# Side-chain swaps in a minibinder against flavin reductase

The target was a bacterial flavin reductase.

Target sequence: MANNYMSAITQGVYVIGAEDGNGGKNLMTAAWVTQVSSRPNQVLAAVSAGHYTASLLEENPFFTLSVLGEGQEDVAKICGFKSGRNTDKTQLTACSCKWRELPEIEGAAAVLYCEVKKVIKEGDHVLFIGEVLSGETGGKKPLIYDAKYYFG

Starting minibinder: MSIIDQVVELVEELAEKYKDSDIHFDYILDKDTLYVFIASEPVSPRAGYVENLLEKFKLEFSDDEEKKQKVLDFLKKYL

Co-folded model of the target and the binder:
Amino acid sequence: MANNYMSAITQGVYVIGAEDGNGGKNLMTAAWVTQVSSRPNQVLAAVSAGHYTASLLEENPFFTLSVLGEGQEDVAKICGFKSGRNTDKTQLTACSCKWRELPEIEGAAAVLYCEVKKVIKEGDHVLFIGEVLSGETGGKKPLIYDAKYYFG
Amino acid sequence: MSIIDQVVELVEELAEKYKDSDIHFDYILDKDTLYVFIASEPVSPRAGYVENLLEKFKLEFSDDEEKKQKVLDFLKKYL
Repeated sequence: MANNYMSAITQGVYVIGAEDGNGGKNLMTAAWVTQVSSRPNQVLAAVSAGHYTASLLEENPFFTLSVLGEGQEDVAKICGFKSGRNTDKTQLTACSCKWRELPEIEGAAAVLYCEVKKVIKEGDHVLFIGEVLSGETGGKKPLIYDAKYYFG
Repeated sequence: MSIIDQVVELVEELAEKYKDSDIHFDYILDKDTLYVFIASEPVSPRAGYVENLLEKFKLEFSDDEEKKQKVLDFLKKYL
């Protein structure tokens, strides 16, 4: 019988903003994000090997991390279901490029501005350890990832 | 072994078989519902992205066995 024990790991909903310094940009939904250090503040973001966003971060090691809030479920779907290789997602959702020309989601619960410090290949993902250089908070309650809502 | 279990095992086999190709397989099991994804980009439904989807199947444990078997038979075409 199939077992769903991995679903017990609770996840937030985030959008990684990246660009390659040559006009390539993406906004990618990622649930596999966590803080891994507080001195300095560091986060880990896991991205599938071969994903467009991973290639952008290899070219330009800075990213925004937008923490999506309640009411932004459609932003999560746009950024998670459409490919940035084929679609300019910055035209499909409310975003701005106010930090290092990197896209970020407007009205998020928070935005973190990160520099990649370490890259680790592990299993089917590339792990980007980013130092959080600064951030901004919004007023929204952060989303919790829910497969029924997201794929339903 | 249930048809749902067979679908999960087959998706895992196909994900491994096609790991270096431009066709990607994965699933997510949420309570009594199985979602299966085939995409032309790396797919990670548990991580929140399923881009350039080629196929999506939704199977509830309570679905007719014929519906479950049709999905299993479809996936077997990739063997």

Every structure and outcome here came from computational prediction, not laboratory measurement.

## 1. Positions 28 and 41

Swapping binder isoleucine 28 to methionine and glutamate 41 to histidine gave poorer predicted recognition than the starting design, the first reference. Met28 kept packing against target Phe151 and reached Ala147. His41 touched target His51 but forfeited glutamate's salt bridge to Arg85, a plausible cost.

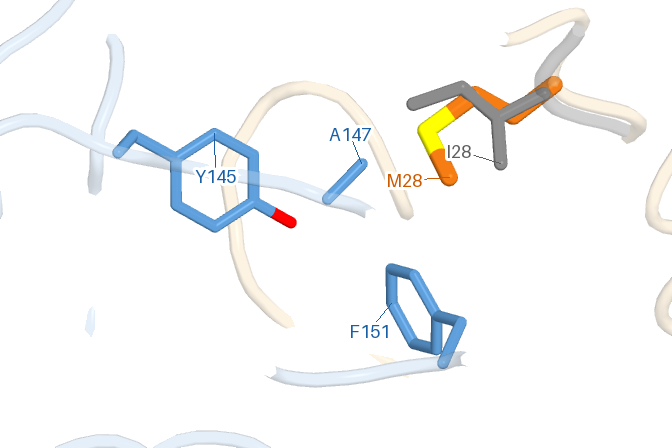
Isoleucine 28 to methionine near target Tyr145, Ala147 and Phe151, with the old side chain gray, the new orange and target residues blue. Dashes in these pictures mark polar contacts in a single prediction; the discussion ignores those that don't recur across predictions.

## 2. Positions 49 and 51

With tyrosine 49 to glutamine and glutamate 51 to isoleucine, predicted binding was judged worse. No reliable pose emerged. Tyr49 had hydrogen-bonded to target Ser48 and His125, and Glu51 had paired with target Lys89, which uncharged isoleucine cannot do. Either change could have been responsible.

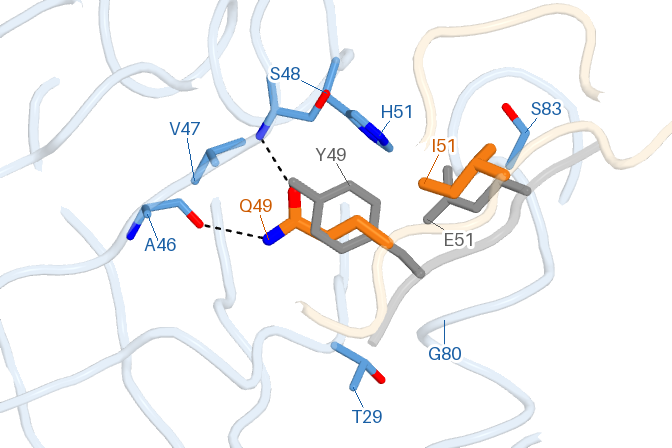
Tyrosine 49 to glutamine and glutamate 51 to isoleucine, near target Ser48, His51 and Ser83.

## 3. Positions 28 and 29

The variant with isoleucine 28 to threonine and leucine 29 to methionine performed much like the reference in prediction. Thr28 still met target Phe151, and Met29 preserved the backbone hydrogen bond to target Asn4. Neither swap was kept.

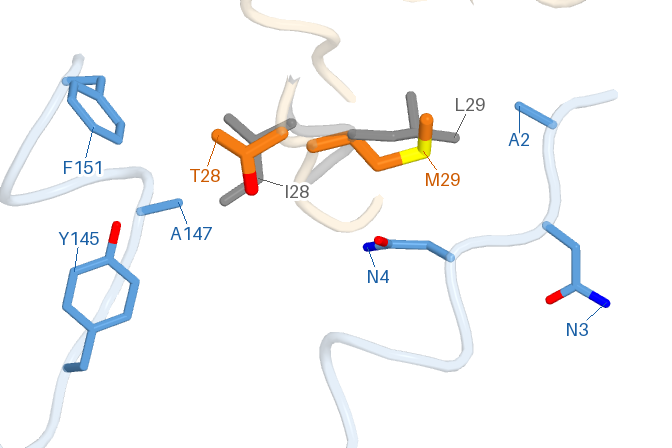
Isoleucine 28 to threonine and leucine 29 to methionine, beside target Ala2, Asn4 and Phe151.

## 4. Positions 37 and 45

For phenylalanine 37 to methionine with proline 45 to arginine, modelled binding deteriorated sharply. Both original rings had rested against target Phe151, and the variant could not be placed with confidence. Flexible replacements may have dismantled that hydrophobic cluster or loosened the binder's loop.

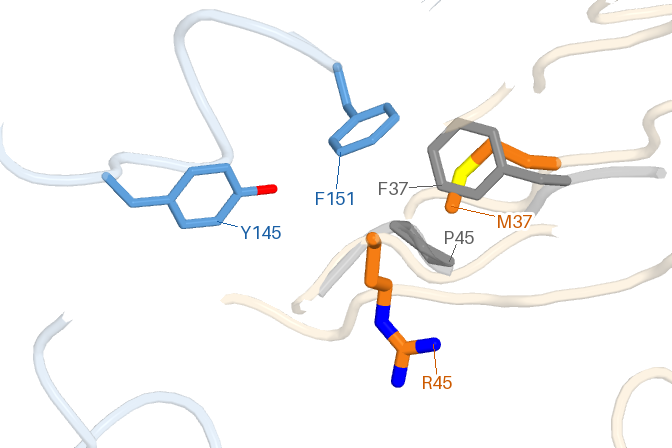
Phenylalanine 37 to methionine and proline 45 to arginine, near target Tyr145 and Phe151.

## 5. Positions 29 and 52

With leucine 29 to glutamate and asparagine 52 to glycine, predicted recognition roughly equalled that of the reference, which stayed. Glu29 gave up packing on target Ala2, Asn3 and Asn4 but retained the backbone bond to Asn4. Binder residue 52 only grazed the target either way. Neither side chain appeared essential.

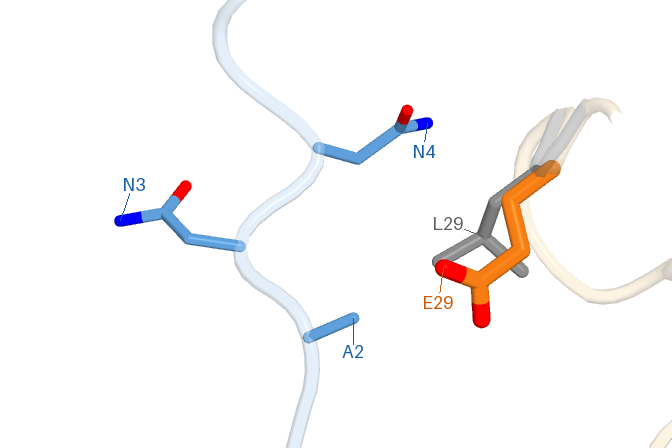
Leucine 29 to glutamate beside target Ala2, Asn3 and Asn4.

## 6. Positions 30 and 35

The variant with aspartate 30 to threonine and tyrosine 35 to phenylalanine was predicted to bind better and became the reference. Neutral Thr30 removed a negative charge near target Asp146 and packed against Lys148. Phe35, lacking the hydroxyl, extended its contact from target Phe151 to Lys148 and Gly152. Binder Asp32 also paired with target Lys148.

Less repulsion and broader packing could both have helped. However, variant 3 had also relieved that repulsion and formed that salt bridge without benefit.

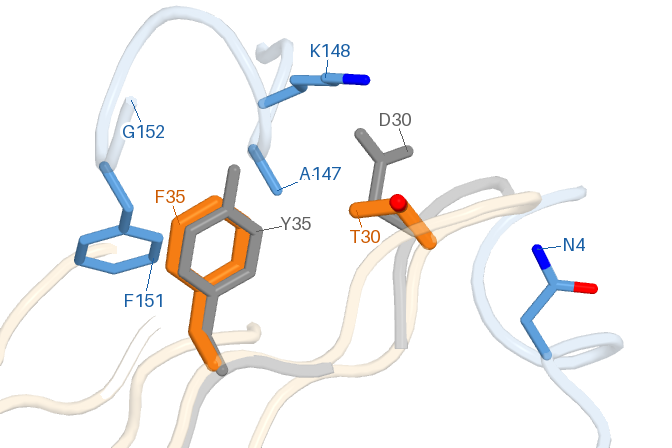
Aspartate 30 to threonine and tyrosine 35 to phenylalanine, near target Lys148, Phe151 and Gly152.

## 7. Position 46

With arginine 46 to glycine, the modelled binder outperformed the reference and replaced it. Gly46 kept the backbone hydrogen bond to target Trp32 while losing the packing against it. Contacts alone did not explain the gain, though glycine's freedom to bend may have eased the loop's fit.

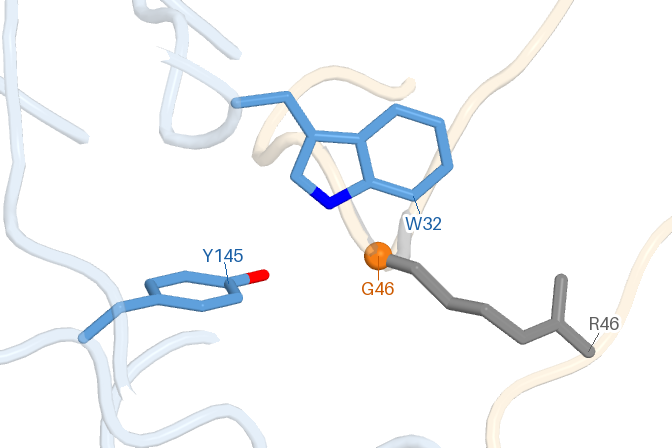
Arginine 46 to glycine beside target Trp32 and Tyr145.

## 8. Position 50

For valine 50 to serine, predicted binding fell steeply. Valine had bonded backbone to backbone with target Gly80 and packed against Phe81 and Phe151. The variant had no dependable pose, suggesting that a small polar side chain suited this aromatic neighborhood poorly.

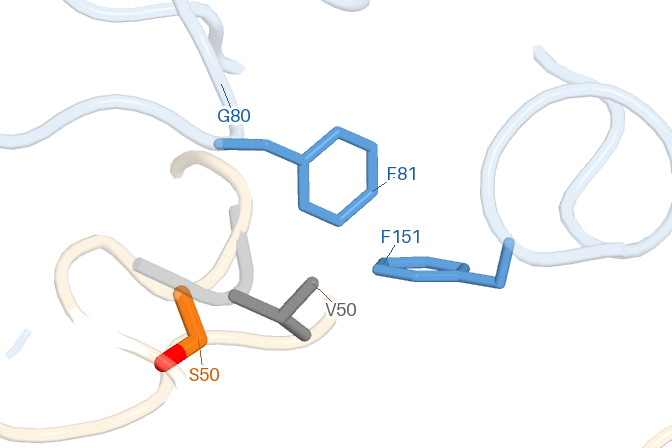
Valine 50 to serine near target Gly80, Phe81 and Phe151.

## 9. Positions 28 and 44

In the variant with isoleucine 28 to valine and serine 44 to aspartate, predicted recognition was poorer. Shorter Val28 only brushed target Ala147 and Phe151. Asp44 retained the hydrogen bond to target His125 and added contact with Trp32. Thinner packing or the new charge may have been the cost.

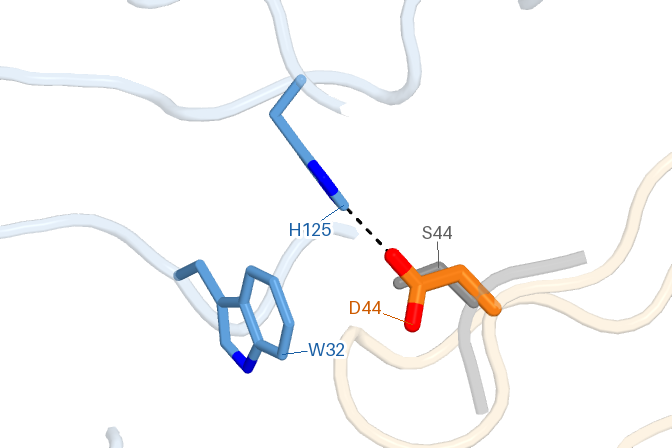
Serine 44 to aspartate near target Trp32 and His125.

## 10. Positions 28 and 51

Combining isoleucine 28 to valine with glutamate 51 to aspartate was judged worse for predicted binding. Val28 again made scant contact. Asp51 kept the hydrogen bond to target His51 but lost Phe81 and the Lys89 salt bridge, probably through shorter reach. Valine was never tried alone, so its share remained uncertain.

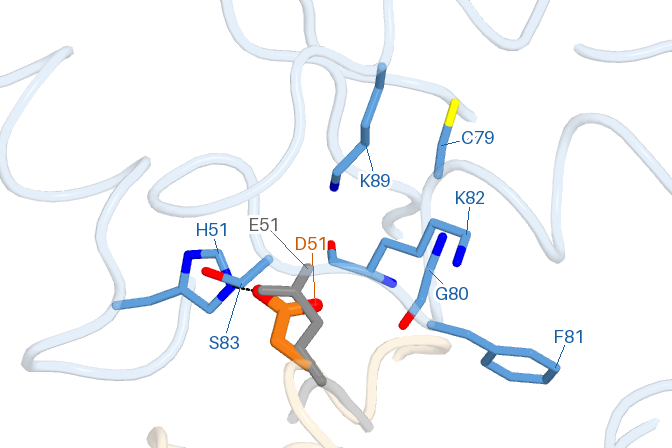
Glutamate 51 to aspartate near target His51, Phe81 and Lys89.

## 11. Positions 49 and 53

With tyrosine 49 to glutamate and leucine 53 to isoleucine, the binder far outperformed the reference in prediction and took its place. Tyrosine had bonded to target Ser48 and His125. Glu49 instead formed a salt bridge with target Lys89 and hydrogen bonds to Asn26, Thr53 and the backbone of Thr53 and Gly84. Lysine's positive charge amid hydrogen-bond donors seemed well matched to a carboxylate.

Ile53 packed against target Phe81, whereas leucine had made no stable contact.

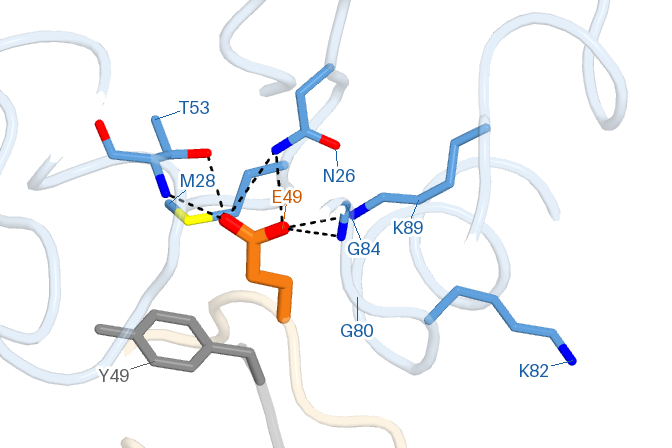
Tyrosine 49 to glutamate near target Asn26, Thr53, Gly84 and Lys89, with the old binder overlaid on the new pose.

## 12. Position 51

For glutamate 51 to alanine, modelled binding deteriorated greatly. In the current reference, Glu51 hydrogen-bonded to target Asn86, Thr87 and the Ser83 backbone, and packed against Lys82. Alanine merely touched target Ser83. Although Glu49 had taken over the salt bridge, Glu51 apparently remained an important polar anchor.

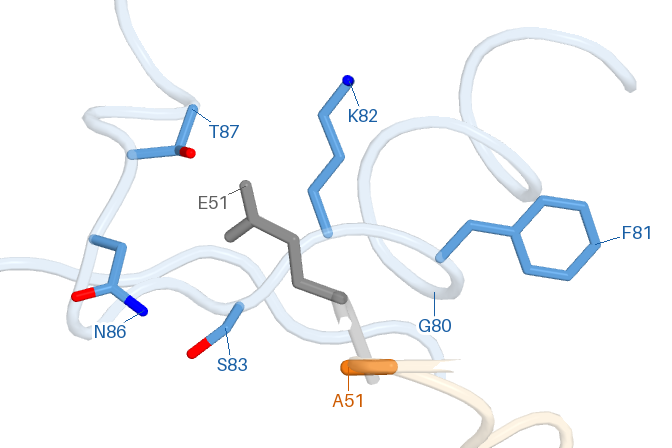
Glutamate 51 to alanine near target Lys82, Ser83, Asn86 and Thr87.

## 13. Position 49

Returning glutamate 49 to tyrosine made predicted recognition far poorer. The pose shifted, and Tyr49 recovered its bonds to target Ser48 and His125 at the expense of the network around Lys89. Because binder Ile53 remained, this variant showed that Glu49 was needed for the earlier gain.

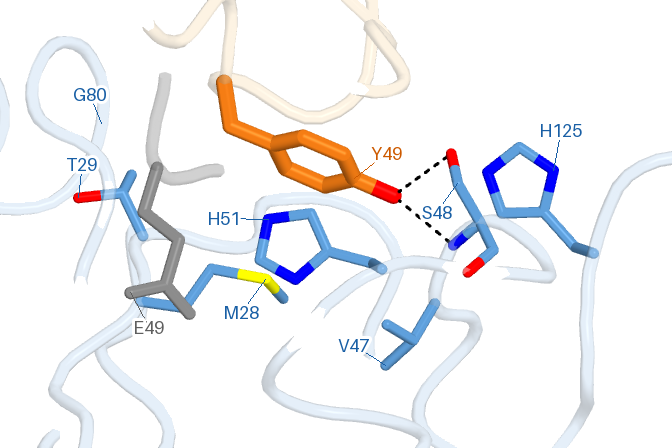
Glutamate 49 to tyrosine near target Met28, Ser48, His51 and His125, with the old binder overlaid on the new pose.

## 14. Position 50

The valine 50 to tyrosine variant was predicted to bind much worse. Tyr50 packed against target Phe81 and Phe151 and bonded to the Ala76 backbone, but the pose moved and the backbone pairing with target Gly80 disappeared. Together with serine's result, this suggested a preference for a compact hydrophobic residue.

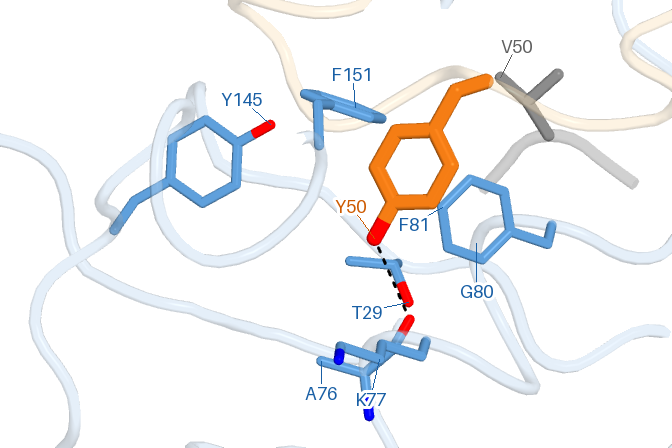
Valine 50 to tyrosine near target Ala76, Gly80, Phe81 and Phe151, with the old binder overlaid on the new pose.

## 15. Positions 46 and 49

With glycine 46 to valine and glutamate 49 to threonine, the modelled binder fell far short of the reference. The pose shifted, and Val46 traded a backbone bond with target Ala31 for contact with Trp32. Short, neutral Thr49 lost the links to target Asn26, Thr53, Gly84 and Lys89. That loss might have sufficed, leaving valine's effect unresolved.

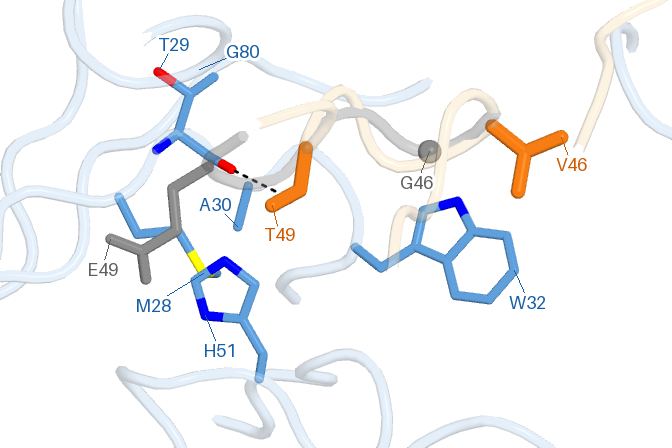
Glycine 46 to valine and glutamate 49 to threonine, near target Met28, Thr29 and Trp32, with the old binder overlaid on the new pose.

## 16. Positions 8 and 44

For valine 8 to isoleucine with serine 44 to arginine, predicted binding declined. Binder residue 8 stayed in only faint contact with target Ala2. Arg44 gained a salt bridge to target Asp124 but lost the hydrogen bond to His125, and binder Ala47 lost contact with target Ala30. Arginine's bulk may have disturbed the loop.

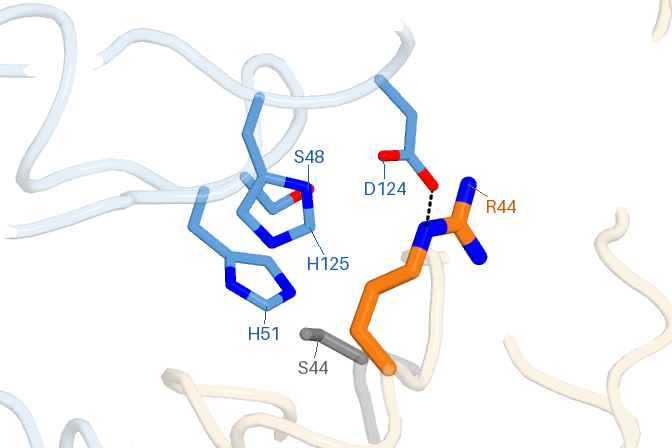
Serine 44 to arginine near target Asp124 and His125.

## 17. Position 5

In the aspartate 5 to asparagine variant, predicted recognition was about equal to that of the reference, which was retained. Asn5 lost the hydrogen bond to the target's Met1 backbone but kept the one to Ala2 and packed against both. Charge seemed unimportant here.

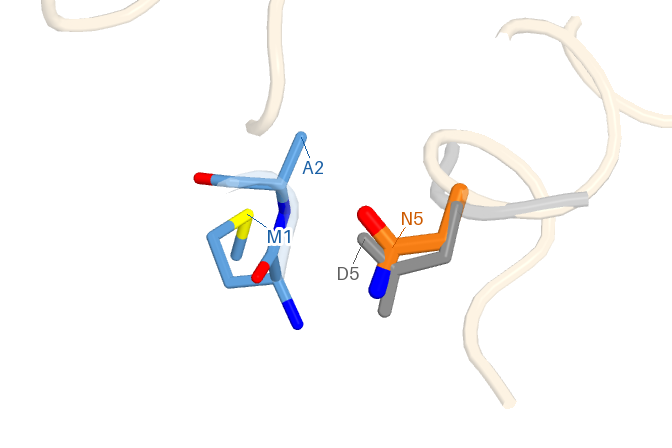
Aspartate 5 to asparagine beside target Met1 and Ala2.

## What this target wants from a binder

Variant 11 was the best design, carrying Thr30, Phe35, Gly46, Glu49 and Ile53. It was predicted to bind far better than the start, with a confidently modelled interface.

Final sequence: MSIIDQVVELVEELAEKYKDSDIHFDYILTKDTLFVFIASEPVSPGAGEVENILEKFKLEFSDDEEKKQKVLDFLKKYL

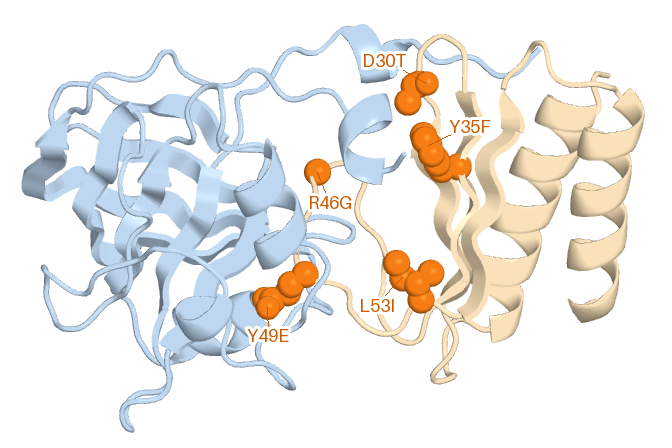
The final complex, with the target pale blue, the binder pale orange and side chains differing from the start as orange spheres.

The predictions favored an interface centered on the binder's loop. Glutamate suited position 49, facing target Lys89, and position 51, reaching target Asn86 and Thr87. Between them, compact valine preserved backbone pairing with target Gly80. Glycine was preferred to arginine at 46.

Evidence from paired swaps was less decisive. It favored hydrophobic Ile28, Phe35 and Phe37 around target Phe151, along with the binder's Pro45, neutral Thr30, small Ser44, and Glu41 opposite target Arg85. Binder positions 5, 29 and 52 tolerated the changes tried.

The predictions argued most strongly against removing either carboxylate at 49 or 51, placing a small polar or bulky aromatic residue at 50, and replacing Phe37 and Pro45 together.